Designing a nanobody against an arginine-rich, proline-lined site on a metalloenzyme domain

The target is a JAB1/MPN/MOV34 metalloenzyme domain-containing protein, and the binder is a nanobody. The site poses a mixed chemical problem. Arginines put positive charge beside a lone glutamate, while prolines, a phenylalanine and aliphatic side chains form greasy patches between them. A binder has to satisfy the charges and cover the grease at once.

Target sequence: MRINQQLQVAIREHAEREHPSEACGVLIKTATGREYVPCRNLARTPRDQFTLHHEDLANAEDRGELLAIIHSHPDATPRPSMADRVSCELHEVPWGIVAWPGGDMEWFKPSGYTAPLLGREFSHGLLDCWGACRDWYAREAGLQLPNFERKDLWWEDADGPSLYEDNFKVAGFYQVNEPRRGDMLVFIVPSPGRPCFHPNHAAIYLGNEPALVSEDAPALGGAGPFIYHHMAGRASTRDIYGWSMANRCRLILRHKEYQP

Starting nanobody: QVQLVESGGALVQPGGSLRLSCAASGFTLRNSVARWYRQAPGKEREWVAGMNFDTGATSYEDSVKGRFTISRDDARNTVYLQMNSLKPEDTAVYYCNVLNLGSYWGQGTQVTVSS

Folding the sequences together gives this model.
Amino acid sequence: MRINQQLQVAIREHAEREHPSEACGVLIKTATGREYVPCRNLARTPRDQFTLHHEDLANAEDRGELLAIIHSHPDATPRPSMADRVSCELHEVPWGIVAWPGGDMEWFKPSGYTAPLLGREFSHGLLDCWGACRDWYAREAGLQLPNFERKDLWWEDADGPSLYEDNFKVAGFYQVNEPRRGDMLVFIVPSPGRPCFHPNHAAIYLGNEPALVSEDAPALGGAGPFIYHHMAGRASTRDIYGWSMANRCRLILRHKEYQP
Amino acid sequence: QVQLVESGGALVQPGGSLRLSCAASGFTLRNSVARWYRQAPGKEREWVAGMNFDTGATSYEDSVKGRFTISRDDARNTVYLQMNSLKPEDTAVYYCNVLNLGSYWGQGTQVTVSS
């Protein structure tokens, strides 16, 4: 996308003001031309992510046609992450990224991108443990599950919502006592020095059949059972389901419509 | 068979104290998260207090901080809610919830604070 110097300066100044947090905003078309509208970043981890403030986005869309979404990469390149590419598909408009410092910009647009099940980069509320499980059911089992809104780090707020506990029945799950392939295991995995009052992790129990049919994946040899999951701070993967994780399991959930 | 049984609910005057118990059978409370909820007549169930048995962390709803204390007795496999300086607005059915290989609820115990 081509933008004039005045817009480039506005975008770079916003990135500078917000550094080391990610700046975010939108480009709109009004009756008098194009305008960059800075927006507040709602992410609880704003050095690594952005979430456009819903009121700022709505107000900008009331003023003009949405042309693009723009955010900054503090102390990094303007290359889009997997989360950026996935979000661009969801918003269906071009995206721009400004690197700060430096001011280099990169533009990209919806292309039909789909993140693979394996090797995902973690992004709260988008490419996370629930997102991985939901996509596994969709691609490996043909089972479409609702996507639930979730606050970043919801498990740290003892009086707040508990994603898995609050939503599993509506999503079509019921509790069982022993896992079988296709069950969703739900865990409490505390981080040192941080509170954890709700289940914060989930995985798909694969049993001794770790293969994926929806994408190419290396064969896993040896001992099972296995799980598929996306833990914070790691790439999405298949792991051996061992004693340490089994001791952290708090719910075993089976879907009414899943056929193994 | 997993069961949770609450007890200790009573009629008490304002300023009084009461201890609720939640006895677990069929599993140990180790590796659990225990919570107390309450439901006043005509209101939604609300969270009151929570404890993570793995870390020992506790948390309380703002209106009960300093008055209520959640605790445990591992030998008796029991969670407690000590309620001090009780107020009429504390009147409710109190429910115990425990998460450990399932989410389990007790039947509730009635607390009534009335002059």

Binder residues are numbered sequentially along the chain. All structures and outcomes here are computed, not measured: each effect comes from comparing a prediction model's interface scores for the design and its parent.

In the starting model, binder R35 (CDR1) forms a salt bridge with target E165 and hydrogen bonds to H198 and the backbone of F197. D54 (CDR2) pairs with target R250. In CDR3, L99 covers E165, P199, R250 and L251, while L101 and G102 make backbone hydrogen bonds to R250. Each design below is compared with the parent sequence, meaning the best design so far.

Problem: T58 sits in CDR2, at the edge of the interface. Say what T58D does to the interaction with the target.

Solution: It is predicted to tighten the interaction by a large margin, so D58 joins the parent sequence. The direct contacts don't explain this, since both T58 and D58 only graze target F197. Elsewhere, binder V33 now rests against I188 and S103 hydrogen-bonds to E165, which may contribute.

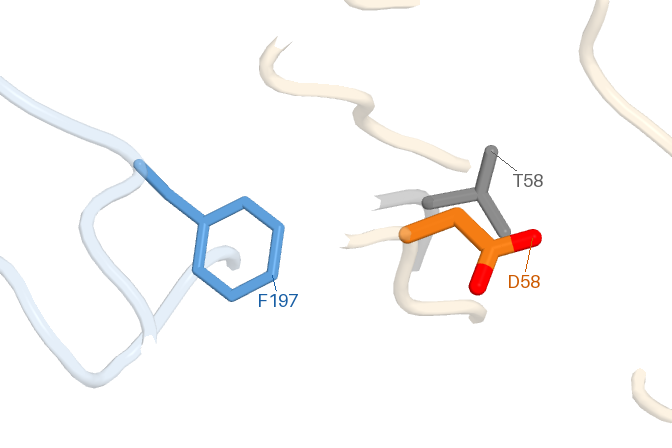
T58D in close-up, with the old side chain in gray, the new one in orange and target F197 in blue. Here and below, any dashes link polar atoms that lie close in one sampled model; the text goes by what most predictions agree on, which may be fewer bonds.

Problem: L99 and G102 both lie in CDR3. Is L99M/G102V likely to strengthen binding?

Solution: No, it is predicted to weaken it greatly, and the parent stays. L99 covers E165, P199, R250 and L251, and G102 hydrogen-bonds to R250 through its backbone. The model places neither new residue with confidence. Valine's bulk may not suit the glycine position, but the two substitutions can't be separated.

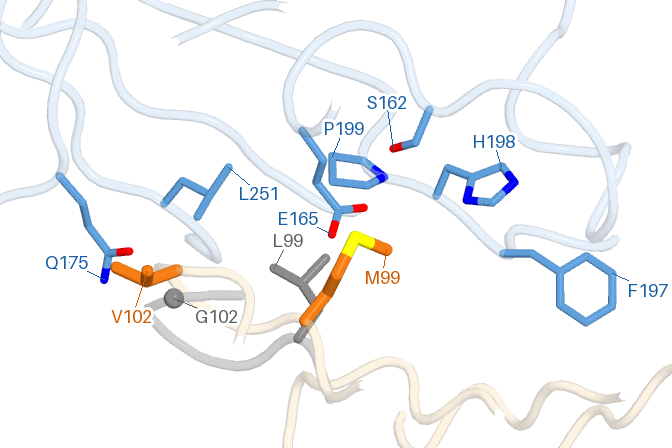
L99M/G102V laid onto the earlier design's pose, near target E165, Q175, P199 and L251.

Problem: The next design pairs a CDR1 change with another at position 99. What does R35I/L99F do to binding?

Solution: It is predicted to weaken binding greatly, so the parent is kept. R35 holds the salt bridge to E165 and the hydrogen bonds to H198 and the F197 backbone. Isoleucine has no charge and no hydrogen-bonding side chain, so it can replace none of these. That is a likely part of the loss, though L99F may share in it, and the variant's own pose is uncertain.

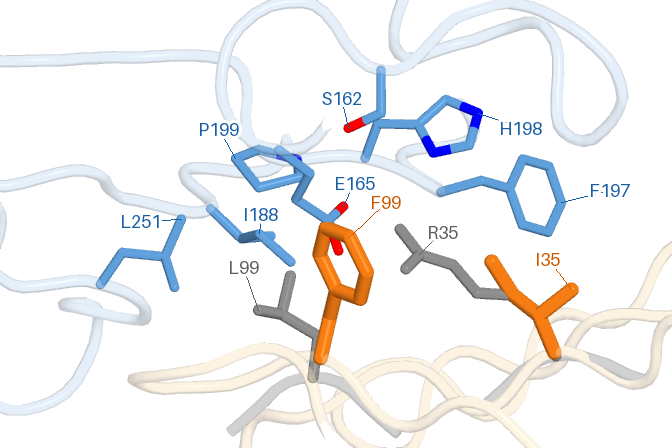
R35I/L99F laid onto the earlier design's pose, near target E165, F197, H198 and L251.

Problem: N52 is in CDR2 and L99 in CDR3. Would you expect N52S/L99Y to destabilise the binder–target complex?

Solution: Yes, the complex is predicted to be strongly destabilised, and the parent stands. The N52 side chain hydrogen-bonds to the backbone of C196, while L99 covers its mixed patch around E165 and P199. Tyrosine is larger and more polar than leucine, which may suit that patch poorly. With no reliable pose, the share owed to N52S is unknown.

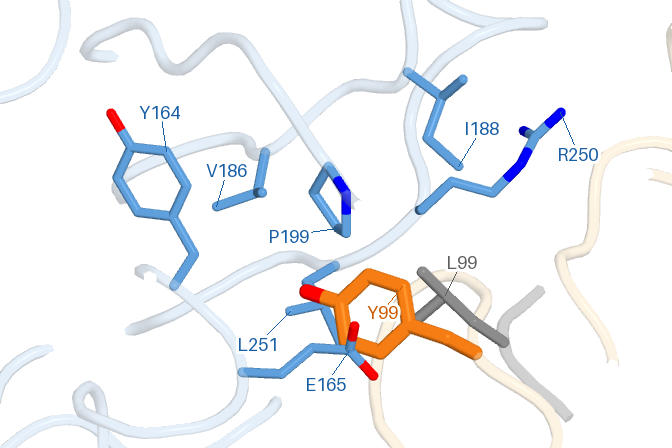
L99Y laid onto the earlier design's pose, near target E165, I188, P199 and R250.

Problem: A57 and D58 are neighbours in CDR2. Does binding survive A57M/D58S intact?

Solution: Yes, and it is predicted to improve, so M57 and S58 carry forward. A57 touches only F197, whereas the longer M57 reaches G193, R194 and P195. That added nonpolar contact is a plausible source of the gain. S58 still only grazes F197, and the S103 hydrogen bond to E165 disappears from the model. The pair was tested together, so neither substitution earns sole credit.

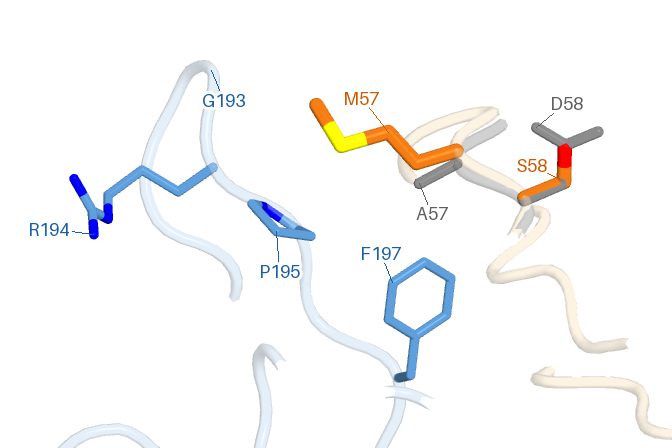
A57M/D58S in close-up, with target G193, R194, P195 and F197.

Problem: I need a binder at least as good as the parent sequence. Does the CDR3 variant L99V/L101Y clear that bar?

Solution: Yes, it is predicted to surpass it, and both substitutions are kept. V99 still covers E165, P199 and R250, and exchanges L251 for I188. Y101 keeps the backbone hydrogen bonds with R250 but gives up leucine's contacts with C249 and I252. Nearby, G102 gains a backbone hydrogen bond to Q175, and D54 now touches P190. The smaller valine may fit its patch better, but the pair shares the credit.

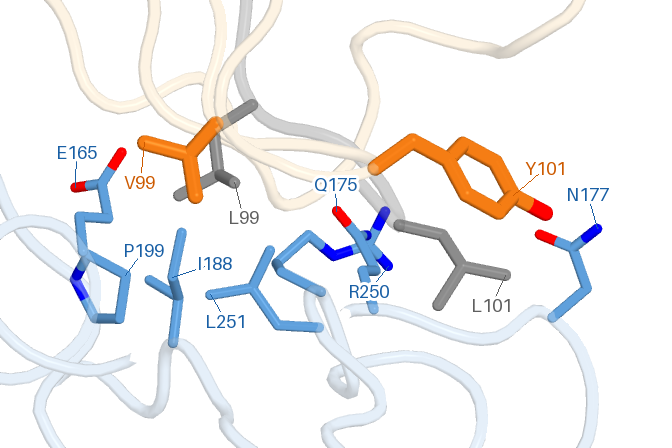
L99V/L101Y in close-up, with target E165, I188, P199, R250 and L251.

Problem: N31 is in CDR1 and T55 in CDR2. Say what N31R/T55Q does to the interaction with the target.

Solution: It is predicted to loosen it, so the parent remains. Q55 does add contact with P195 and hydrogen bonds to the backbones of R194 and C196. But R31 brings positive charge close to target R250, where N31 only brushed its surroundings, and D54 loses its salt bridge with R248. Repulsion between like charges probably outweighs what the glutamine adds.

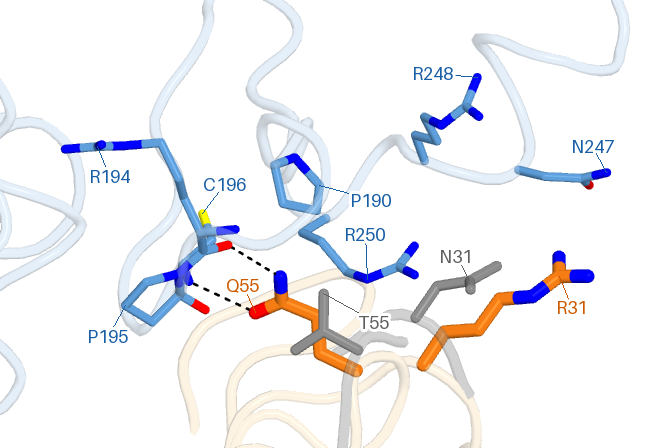
N31R/T55Q in close-up, with target P195, C196, R248 and R250.

Problem: Position 31 takes arginine again, now with a CDR3 partner. Is N31R/S103Q likely to strengthen binding?

Solution: No, it is predicted to weaken it greatly, and the parent is unchanged. S103 hydrogen-bonds to E165 in the parent, and N31 lies lightly against a surface that includes R248 and R250. Adding positive charge there is again a likely liability. The variant has no dependable pose, so the effect of the longer Q103 can't be read.

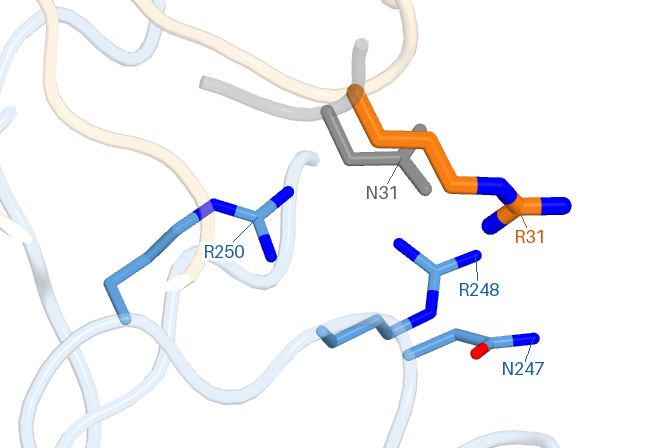
N31R in close-up, with target N247, R248 and R250.

Problem: R30 lies in CDR1, and T55 in CDR2. What does R30S/T55Q do to binding?

Solution: Nothing notable; binding is predicted to hold steady, and the parent is retained. R30 only brushes R250, and S30 makes no lasting contact. Q55 again gains P195 and the backbones of R194 and C196, but D54 loses P190 and R248, and V99 loses E165. The gains and losses may simply offset each other.

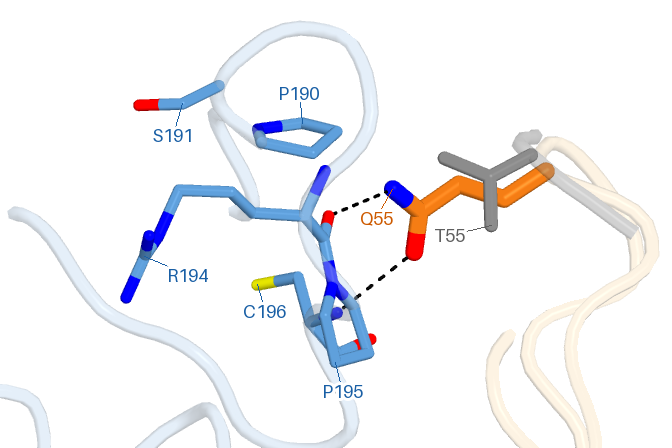
T55Q in close-up, with target P190, R194, P195 and C196.

Problem: S32 is a small polar residue in CDR1. Would you expect S32K to destabilise the binder–target complex?

Solution: Yes, the complex is predicted to be destabilised, so serine stays. S32 lightly touches I188 and R250, while K32 lies against R250 with the same positive charge. Repulsion is the likely cause. N31 gains a hydrogen bond to R250, but V99 loses contact with I188 and P199.

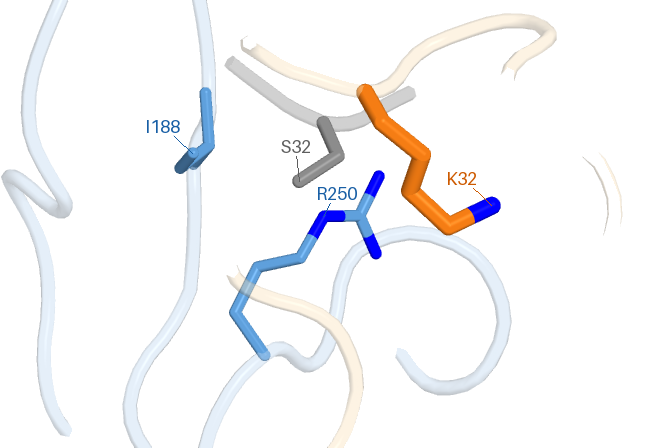
S32K in close-up, with target I188 and R250.

Problem: R30 is now changed on its own. Does binding survive R30S intact?

Solution: Yes, it is predicted to stay about the same, and the parent is kept. R30 barely meets R250, whereas S30 forms a hydrogen bond to it through its backbone. The arginine side chain had little contact to lose, which fits the flat result.

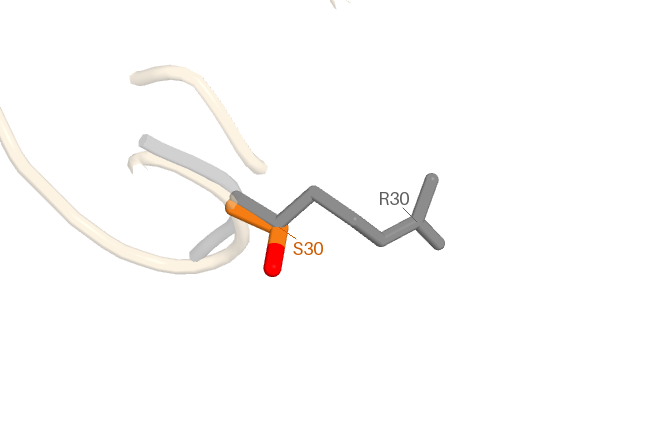
R30S in close-up, with no target residue near enough to be drawn.

Problem: Two CDR1 arginines change together. I need a binder at least as good as the parent sequence. Does R30L/R35Y clear that bar?

Solution: No, it is predicted to fall far short, and the parent holds. R35 provides the salt bridge to E165 and hydrogen bonds to H198 and the F197 backbone. Tyrosine can hydrogen-bond but lacks the positive charge to pair with E165, so its loss is a likely cause. R30L may also contribute, and no trustworthy pose shows how.

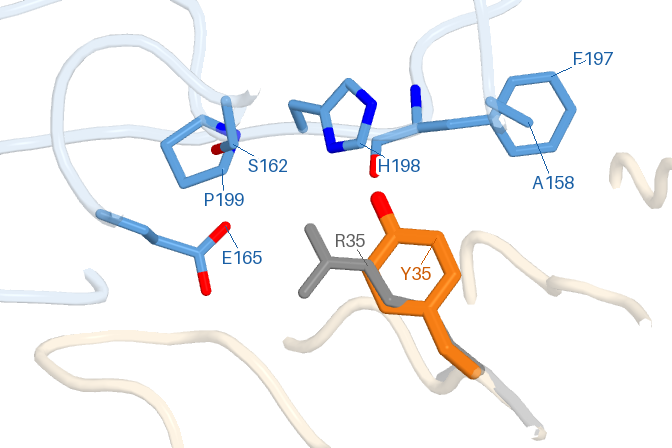
R35Y laid onto the earlier design's pose, near target E165, F197 and H198.

Problem: T55 faces a proline from CDR2. Say what T55L does to the interaction with the target.

Solution: It is predicted to loosen it, so threonine stays. L55 keeps P190 and adds C196, yet D54 loses P190, M57 loses G193 and V99 loses I188. The bulkier leucine may disturb its neighbours more than its own extra contact repays.

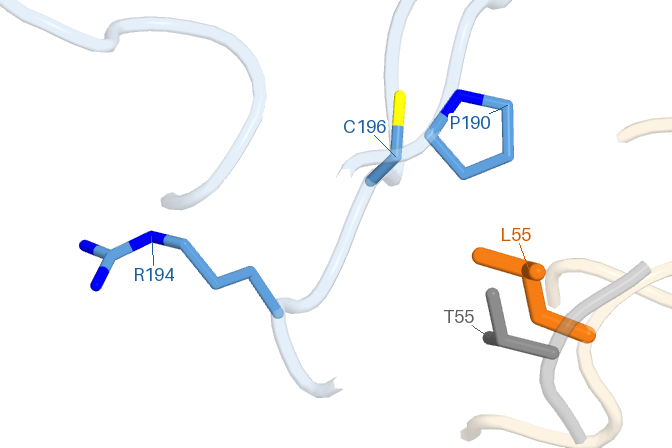
T55L in close-up, with target P190, R194 and C196.

Problem: The last design places arginine at position 31 in CDR1 and position 54 in CDR2. Is N31R/D54R likely to strengthen binding?

Solution: No, it is predicted to weaken it greatly, and the parent stands. D54 forms a salt bridge with R248, and arginine reverses that charge while R31 adds another positive group nearby. Repulsion from the target's arginines is the likely reason, though the variant's pose is unreliable.

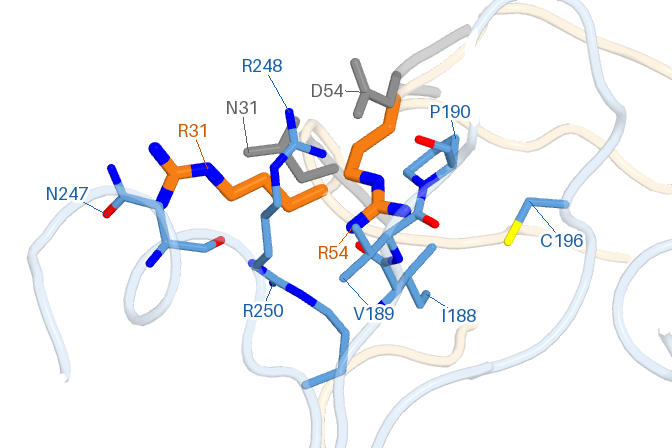
N31R/D54R laid onto the earlier design's pose, near target P190, N247, R248 and R250.

The best design is therefore the parent carrying A57M, T58S, L99V and L101Y relative to the start. It is predicted to bind far better than the starting nanobody, through an interface modelled with moderate confidence.

Final nanobody: QVQLVESGGALVQPGGSLRLSCAASGFTLRNSVARWYRQAPGKEREWVAGMNFDTGMSSYEDSVKGRFTISRDDARNTVYLQMNSLKPEDTAVYYCNVVNYGSYWGQGTQVTVSS

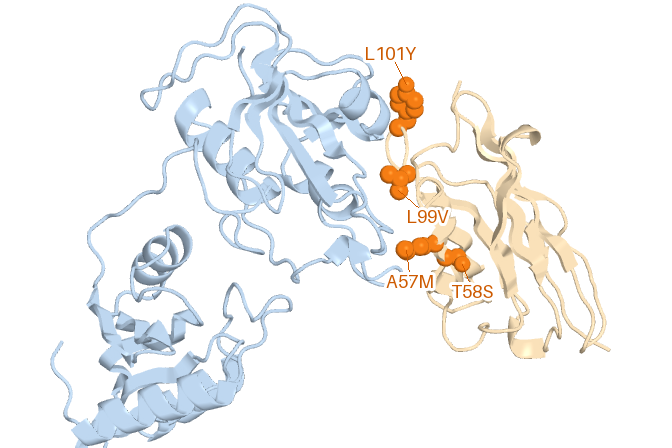
The whole final complex, with the target in pale blue, the binder in pale orange and the side chains that differ from the start as orange spheres.

What does this target want from a binder? The predictions favor a positive charge at position 35 to meet E165, since both uncharged replacements came with large losses, though each had a partner. They favor an acid at 54, facing R248 and R250. Near those arginines, avoid added positive charge: S32K alone is predicted to hurt, and N31R did so with every partner.

At 99, a compact aliphatic residue looks best. Valine came with a gain, while methionine, phenylalanine and tyrosine came with large losses, always alongside another change. Position 57 appears to welcome a long nonpolar side chain against G193, R194 and P195. Position 55 favors a small residue such as threonine; leucine is predicted to cost binding, and glutamine brought no net gain in either pairing. Position 30 tolerates serine. Position 58 is sensitive for reasons its sparse contacts don't reveal: aspartate alone helped greatly, yet serine took its place in a better design alongside M57.